Side-chain replacements in a nanobody against a DUF305 domain-containing protein

A helical surface that mixes greasy and charged side chains poses a chemical problem: a binder must cover the nonpolar groups without stranding the polar ones away from water. The DUF305 domain-containing protein of Sphingomonas lenta presented such a surface, with leucine, valine, isoleucine and alanine lying among acids, amides and bases. The structures and binding effects described here were all predicted by computation, and none was measured in an experiment.

The target had the sequence: MTRQQLVRARSVHPHRRLQMFGMSDQFSSVEKKMHHEMMEAKGDTTAETWIKKMIAHHQGAIDMSRVLLDNSDHGPTRAMAQKTIDEQQKDINELADMLVQHQAELRS

The starting nanobody (VHH) had the sequence: EVQLVESGGGLVQAGGSLRLFCAASGFDIEDNIVAWLRQAPGKRREWVALIHVNGSEKYADSVKDRFTISRDNAKNTVSLQMNSLKPEDTAIYFCARIDSSLNILWGQGTQVTVSS

Modelled complex:
Amino acid sequence: MTRQQLVRARSVHPHRRLQMFGMSDQFSSVEKKMHHEMMEAKGDTTAETWIKKMIAHHQGAIDMSRVLLDNSDHGPTRAMAQKTIDEQQKDINELADMLVQHQAELRS
Amino acid sequence: EVQLVESGGGLVQAGGSLRLFCAASGFDIEDNIVAWLRQAPGKRREWVALIHVNGSEKYADSVKDRFTISRDNAKNTVSLQMNSLKPEDTAIYFCARIDSSLNILWGQGTQVTVSS
């Protein structure tokens, strides 16, 4: 197997799949998971439901950013994706704090 | 069966220390967000300390630098080390966890009383 055959095989497989199905195919499973989790996110109150849906939404943004980091060497986009992960994780933690406090209030 | 059981509560003099434990059964504590909350007589239940799945910790301002939350995955427990205790720390302390489906499970609570 020549050096050129190895390079073509690696380049063709991931790039052809992207070109055949477009950019959304690399993100499709993450998007479906996020949509499902947001639809299933339900609480006993409107506020609890909103918190749960926003956690699912933010987790989806993190997951999409991981797909970018795993599949691209484009420096500026990679920097933004890592920043997105960090910021969304912080917001998820704050939303989880709110969920705990809201549930505590309901049991008071 | 899935449950949380708090222990370690008791009576302590102001300035003293106490360590609370939250033992989980029926699930792995490391896959969950775990919080300590407290409820003083006639007051609303308020969160005190929280440890996220990734291990990051958060504290209410009133207990920051005095309380430390820790997780022991091998023993399947979360603990709350409470130092420099004050009479206003007197409360029933509850352990709670949020699972990956965002459902909350509560423990029964353990009484902490800080005398002056």

Residues are numbered sequentially along each chain, not by an antibody convention. In the starting model, the binder's CDR2 loop faced target Asn93 and Asp97, while CDR3 lay against target Lys52, Ile55, Leu99, Val100 and Gln103. Binder framework residues Leu37, Arg45, Trp47 and Trp106 covered the target's C-terminal stretch, from Val100 to Ser108. Each design was made from the best one so far, called the current lead, and was compared with it.

1. The replacement I98L altered a CDR3 isoleucine that rested against target Leu99 and Val100. Its predicted effect on binding was strongly favorable, and the design became the current lead. Binder Leu98 kept both contacts and also reached target Ala96, while binder Leu102 gained a contact with target Leu99. Leucine has the same size as isoleucine but branches one carbon farther from the backbone, a shape that probably suited this nonpolar patch better.

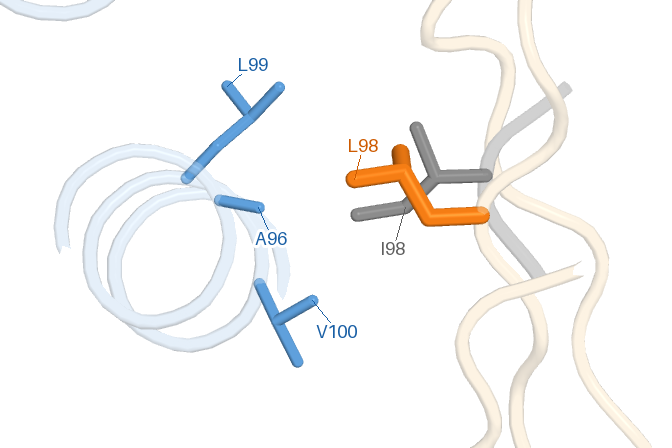
The I98L replacement beside target Ala96, Leu99 and Val100, with the old side chain in gray, the new one in orange and target residues in blue. The close-ups each come from a single predicted structure, whose polar contacts are dashed; the text goes by what most predictions agree on, which may be fewer bonds.

2. The replacement L50D put an acid in CDR2, where leucine had lain against target Asp97 and Val100. With L50D in place, predicted binding was weaker than for the current lead, and Leu50 was kept. The new aspartate sat close to target Asp97 and no longer touched Val100, and binder Arg45 and Trp47 lost their backbone hydrogen bonds to target Gln101. Repulsion between the two carboxylates, together with the lost nonpolar contact, was the likely cause.

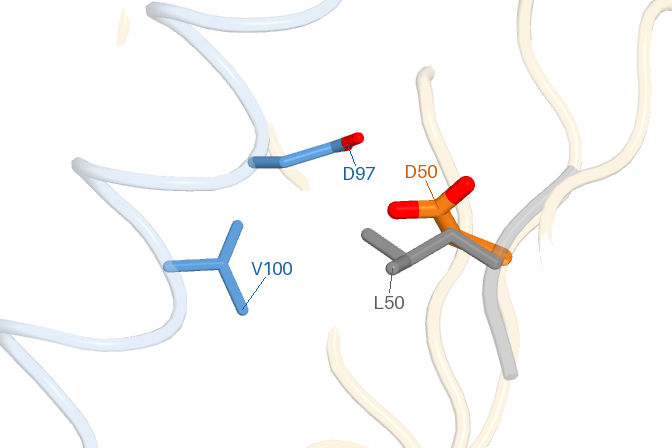
The L50D replacement with target Asp97 and Val100.

3. This design combined L50F+S56H+I104L. In CDR2, Leu50 touched target Asp97 and Val100, and Ser56 only grazed target Asn93; in CDR3, Ile104 met target Val100 and Gln103. Predicted recognition of the target was about equal to that of the current lead, and none of the three was carried forward. Binder Phe50 and Leu104 kept the partners of their predecessors, and His56 made no lasting contact. Positions 50 and 104 appeared to tolerate other hydrophobic side chains, although opposing effects could have canceled.

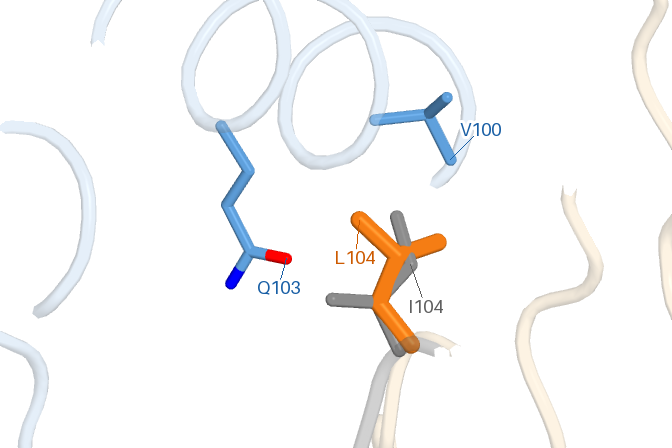
The I104L replacement with target Val100 and Gln103.

4. In I33V+H52L+N54H, the central residue was binder His52 of CDR2, which lay against target Asn93 and formed a hydrogen bond with target Asp97. Ile33 of CDR1 just brushed target Ala96, and Ile33's counterpart in CDR2, Asn54, had equally faint contact with target Gln89 and Asn93. The variant was predicted to bind far less strongly than the current lead and was dropped. No reliable model of its complex emerged. A leucine side chain cannot donate a hydrogen bond to Asp97, which made H52L a plausible cause, but the three effects could not be separated.

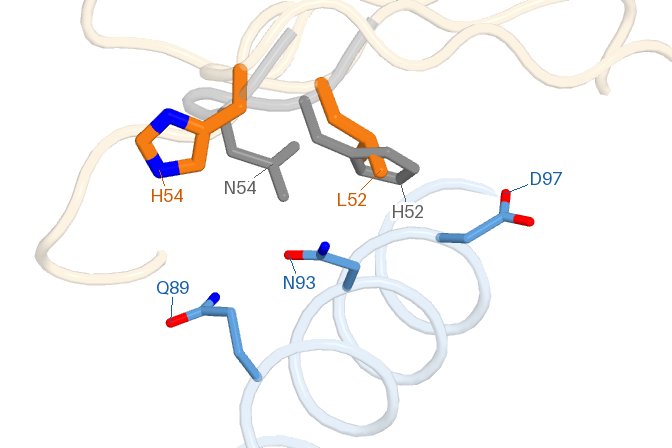
The H52L and N54H replacements with target Gln89, Asn93 and Asp97.

5. The replacement L102E introduced a charge in CDR3, where leucine nestled against target Lys52, Ile55 and Leu99. The computed effect on binding was strongly unfavorable, so Leu102 stayed. Binder Glu102 touched the same three residues but formed no salt bridge with the lysine. Its carboxylate probably gave up water next to two hydrocarbon side chains and received little in return. A nearby positive charge was thus no guarantee that an acid would fit.

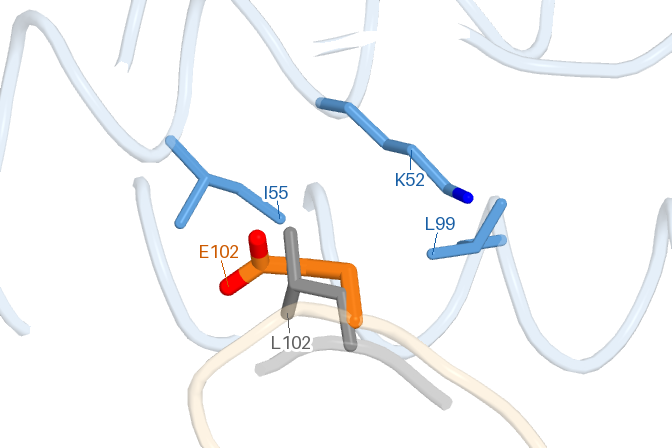
The L102E replacement with target Lys52, Ile55 and Leu99.

6. The replacement I104Q exchanged the CDR3 isoleucine that contacted target Val100 and Gln103 for an amide. With glutamine in place, modelled binding was much weaker than for the current lead, and the change was discarded. Binder Gln104 retained only target Gln103. Elsewhere, binder Leu50 parted from target Val100, Leu98 parted from target Ala96, and Arg45 lost its backbone hydrogen bond to target Gln101. Since leucine had been tolerated here in design 3, the position seemed to need a nonpolar group to cover Val100.

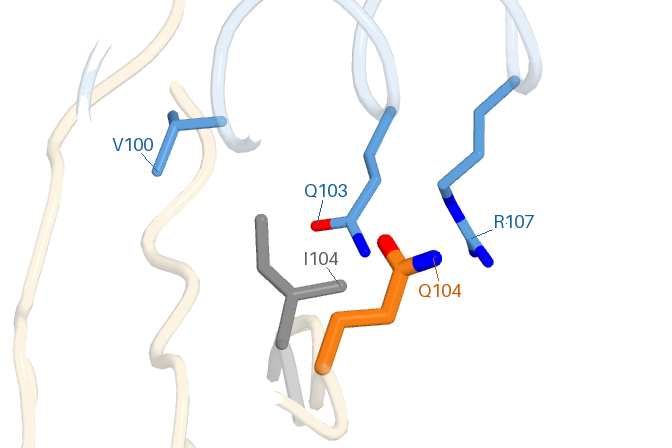
The I104Q replacement with target Val100, Gln103 and Arg107.

7. The replacement H52Y enlarged the CDR2 ring that touched target Asn93 and hydrogen-bonded to target Asp97. In this variant, predicted recognition of the target was improved, and it became the current lead. Binder Tyr52 preserved both interactions and added close contact with Asp97. Tyrosine offers a broad, flat ring and a hydroxyl donor, which may have served this polar pair better than the smaller imidazole. The gain came even though binder Leu50 and Leu98 lost contact with target Val100, and binder Leu102 with target Leu99.

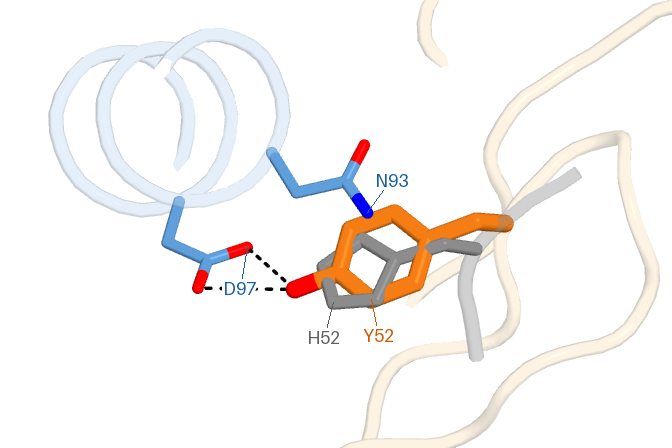
The H52Y replacement with target Asn93 and Asp97.

8. This design carried V53T+E57T+I104F. Neither Val53 nor Glu57, both in CDR2, had a persistent partner on the target, whereas binder Ile104 contacted target Val100 and Gln103. The variant appeared in the prediction to bind about as strongly as the current lead, and it was not retained. Both threonines stayed clear of the target, while Phe104 added target Leu99 and binder Trp47 reached target Val100. However, binder Leu50 and Tyr52 no longer pressed against target Asp97, and Leu98 left target Ala96. These gains and losses may have offset one another.

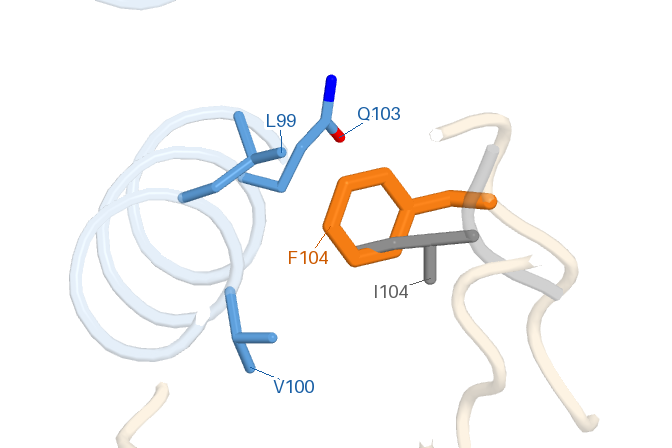
The I104F replacement with target Leu99, Val100 and Gln103.

9. The combination E57T+K58H+I104F repeated two of those replacements and added one at Lys58 of CDR2, which formed a salt bridge with target Asp97. As before, binder Glu57 had no stable contact and Ile104 met target Val100 and Gln103. The predicted effect on binding was favorable, and all three replacements passed into the current lead. Binder His58 hydrogen-bonded to Asp97, Phe104 again reached target Leu99, and Thr57 remained out of contact. Binder Trp47 and Leu50 both gained target Val100, although Leu98 lost target Ala96 and Tyr52 kept its hydrogen bond to Asp97 without the close packing. The comparison with design 8 pointed to the presence of K58H, the absence of V53T, or both, so no single replacement could take the credit. The salt bridge, at least, appeared dispensable.

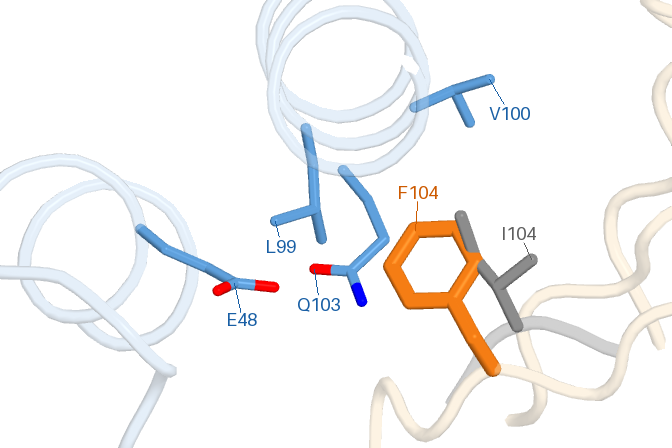
The I104F replacement with target Glu48, Leu99, Val100 and Gln103.

10. The replacement Y52R placed a positive charge where binder Tyr52 lay on target Asn93 and hydrogen-bonded to target Asp97. With Y52R in place, computed binding was far weaker than for the current lead, and the tyrosine was kept. Binder Arg52 still touched Asn93 and made a salt bridge with Asp97, and binder Arg44 gained target Ser108. Yet binder Arg45 and Trp47 lost their backbone hydrogen bonds to target Gln101, and Leu50 lost target Val100. The long, flexible side chain may have reached the acid at the expense of the fit elsewhere, a cost the compact rings of histidine and tyrosine seemed to avoid.

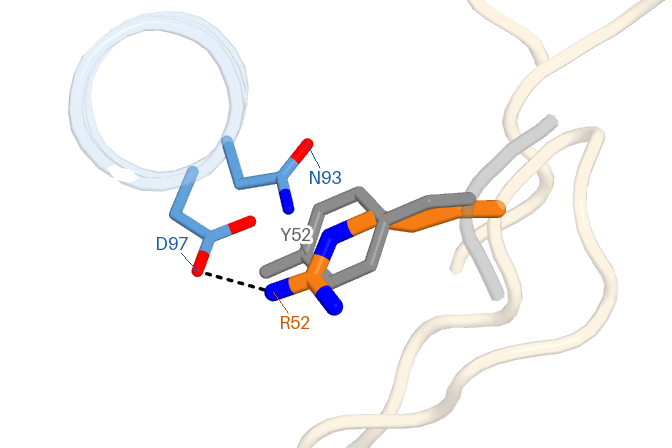
The Y52R replacement with target Asn93 and Asp97.

11. The replacement L102P altered the CDR3 leucine that now touched target Lys52 and Ile55 and made a backbone hydrogen bond with that lysine. In the proline variant, predicted recognition was poorer than in the current lead, which stayed unchanged. Binder Pro102 kept the hydrogen bond and the contact with Lys52 but exchanged Ile55 for target Leu99. Proline is nonpolar, yet it was probably too short to cover Ile55, and its ring may also have constrained the loop.

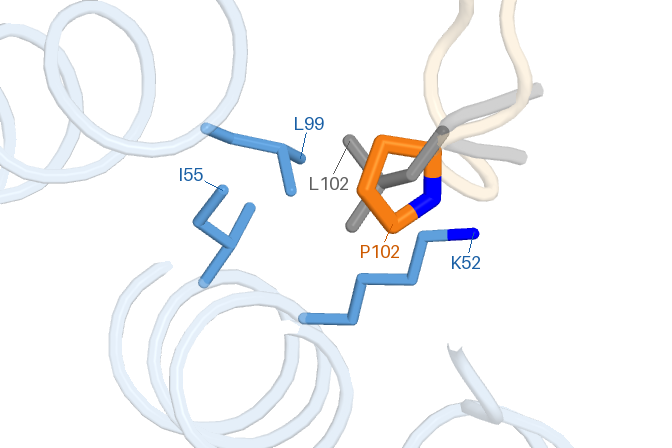
The L102P replacement with target Lys52, Ile55 and Leu99.

12. The replacement L98E set an acid in CDR3 where leucine lay against target Leu99. The variant was expected to bind much less strongly than the current lead, and it was set aside. Its position on the target could not be modelled with confidence, so its contacts were unknown. Both isoleucine and leucine had found nonpolar partners here, which suggested that the glutamate would have been buried with nothing to balance its charge.

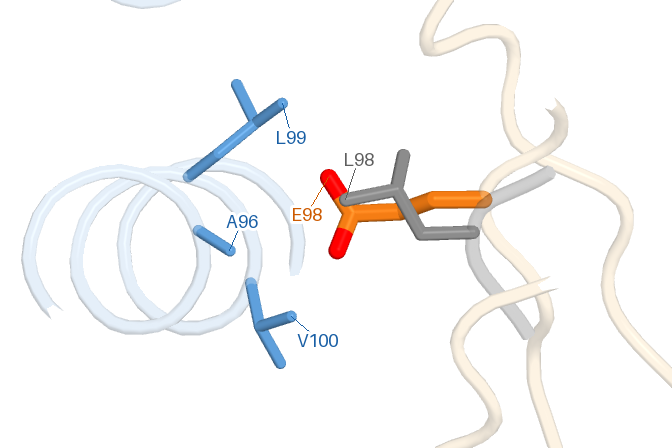
The L98E replacement with target Ala96, Leu99 and Val100.

13. The replacement A35M lengthened a CDR1 alanine that made only glancing contact with target Val100. The predicted effect on binding was strongly unfavorable, and Ala35 was retained. No dependable arrangement of the complex was obtained. Methionine is hydrophobic, so size was a likelier problem than polarity: binder Leu37, Trp47, Leu50 and Phe104 already surrounded Val100 and may have left no room.

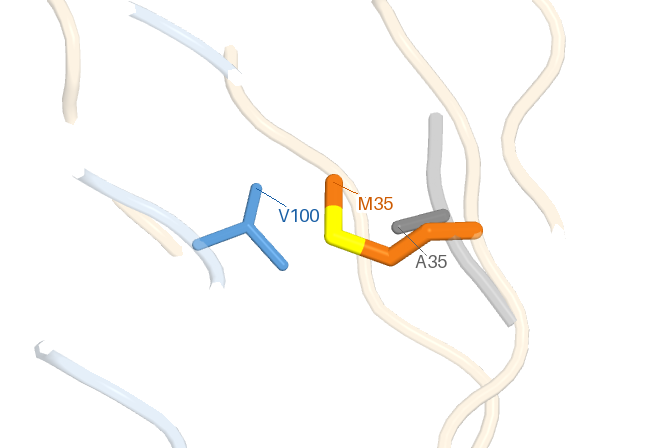
The A35M replacement with target Val100.

14. The combination Y52W+L102F+F104W enlarged three binder side chains at once. Tyr52 engaged target Asn93 and Asp97, Leu102 engaged target Lys52 and Ile55, and Phe104 covered target Leu99, Val100 and Gln103. With these in place, predicted binding was far weaker than for the current lead, and none was adopted. The calculation gave no trustworthy placement of the binder. Crowding was a reasonable explanation, but it could not be assigned to any one ring.

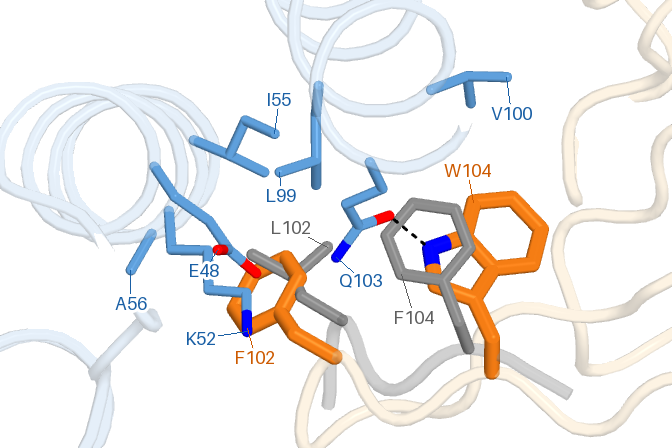
The L102F and F104W replacements with target Glu48, Lys52, Ile55, Ala56, Leu99, Val100 and Gln103.

15. The combination Y52S+L102V+F104N shrank the same three binder residues: the tyrosine at target Asn93 and Asp97, the leucine at target Lys52 and Ile55, and the phenylalanine over target Leu99, Val100 and Gln103. Predicted recognition was much poorer than in the current lead, and the design was not carried forward. The binding geometry was again uncertain. The shorter side chains probably left gaps, and asparagine brought an amide to the position where glutamine had fared badly, although the individual effects remained unresolved.

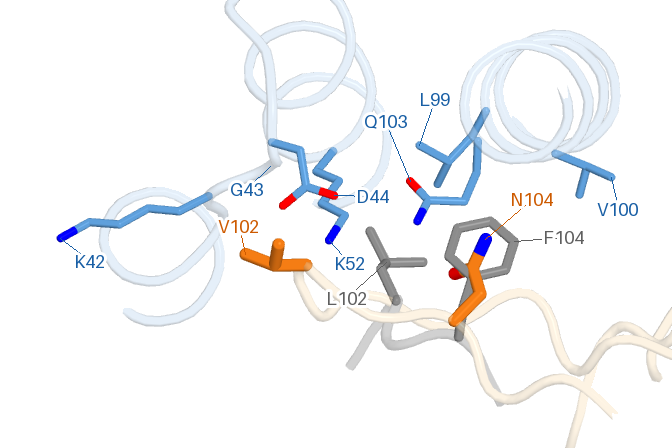
The F104N and L102V replacements, with the variant laid onto the earlier design's pose, shown with target Lys42, Gly43, Asp44, Lys52, Leu99, Val100 and Gln103.

16. The replacement S56K changed the CDR2 serine that lightly touched target Asn93. The variant was predicted to bind about as strongly as the current lead, and the serine was kept. Binder Lys56 made no sustained contact with the target, just as histidine had made none in design 3. This position probably faced solvent at the edge of the interface, where a charge cost little and gained little.

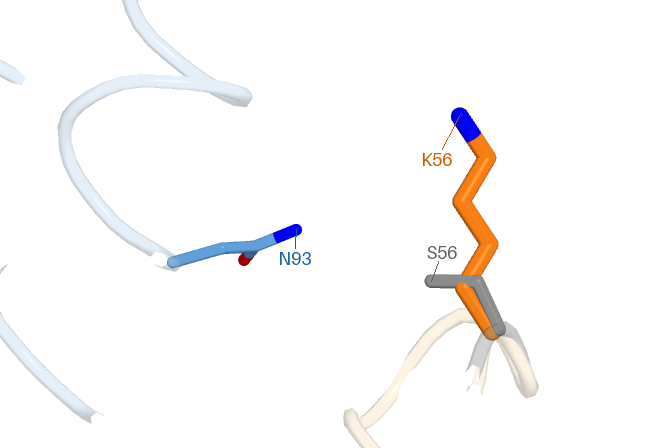
The S56K replacement with target Asn93.

The best design overall was design 9, which differed from the start by H52Y+E57T+K58H+I98L+I104F. It was predicted to bind far better than the starting nanobody, and its interface was modelled with confidence.

Its sequence was: EVQLVESGGGLVQAGGSLRLFCAASGFDIEDNIVAWLRQAPGKRREWVALIYVNGSTHYADSVKDRFTISRDNAKNTVSLQMNSLKPEDTAIYFCARLDSSLNFLWGQGTQVTVSS

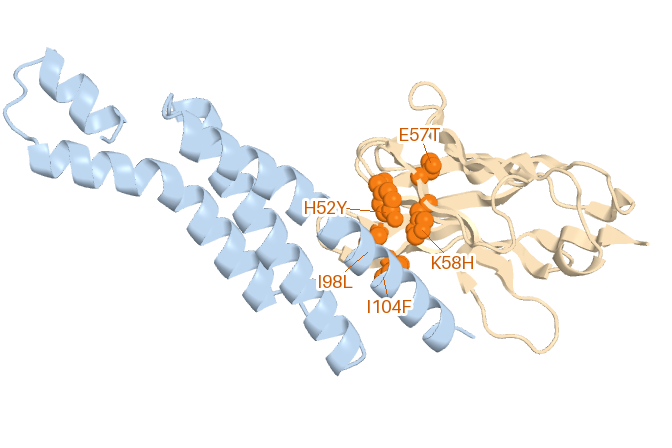
The whole final complex, with the target in pale blue, the binder in pale orange and the side chains that differ from the start as orange spheres.

The predictions favored a binder that covered the target's nonpolar residues with hydrophobic side chains of well-matched size. In CDR3, that meant leucine at 98 against target Leu99, leucine at 102 against target Lys52 and Ile55, and a hydrophobic residue at 104, where phenylalanine spanned target Leu99, Val100 and Gln103. Target Val100 was further enclosed by binder Leu37, Trp47 and Leu50, with a small residue preferred at binder position 35. Framework residues Arg44, Arg45, Trp47 and Trp106 held the target's C-terminal stretch, including backbone hydrogen bonds to Gln101, although their side chains were never varied.

At target Asn93 and Asp97, the predictions favored hydrogen-bonding rings: tyrosine at binder position 52 and, less certainly, histidine at 58. Binder position 56 appeared permissive. The changes to avoid were acids at binder positions 50, 98 and 102, an amide at 104, arginine at 52, proline at 102, added bulk at 35, and the simultaneous enlargement or shrinkage of positions 52, 102 and 104.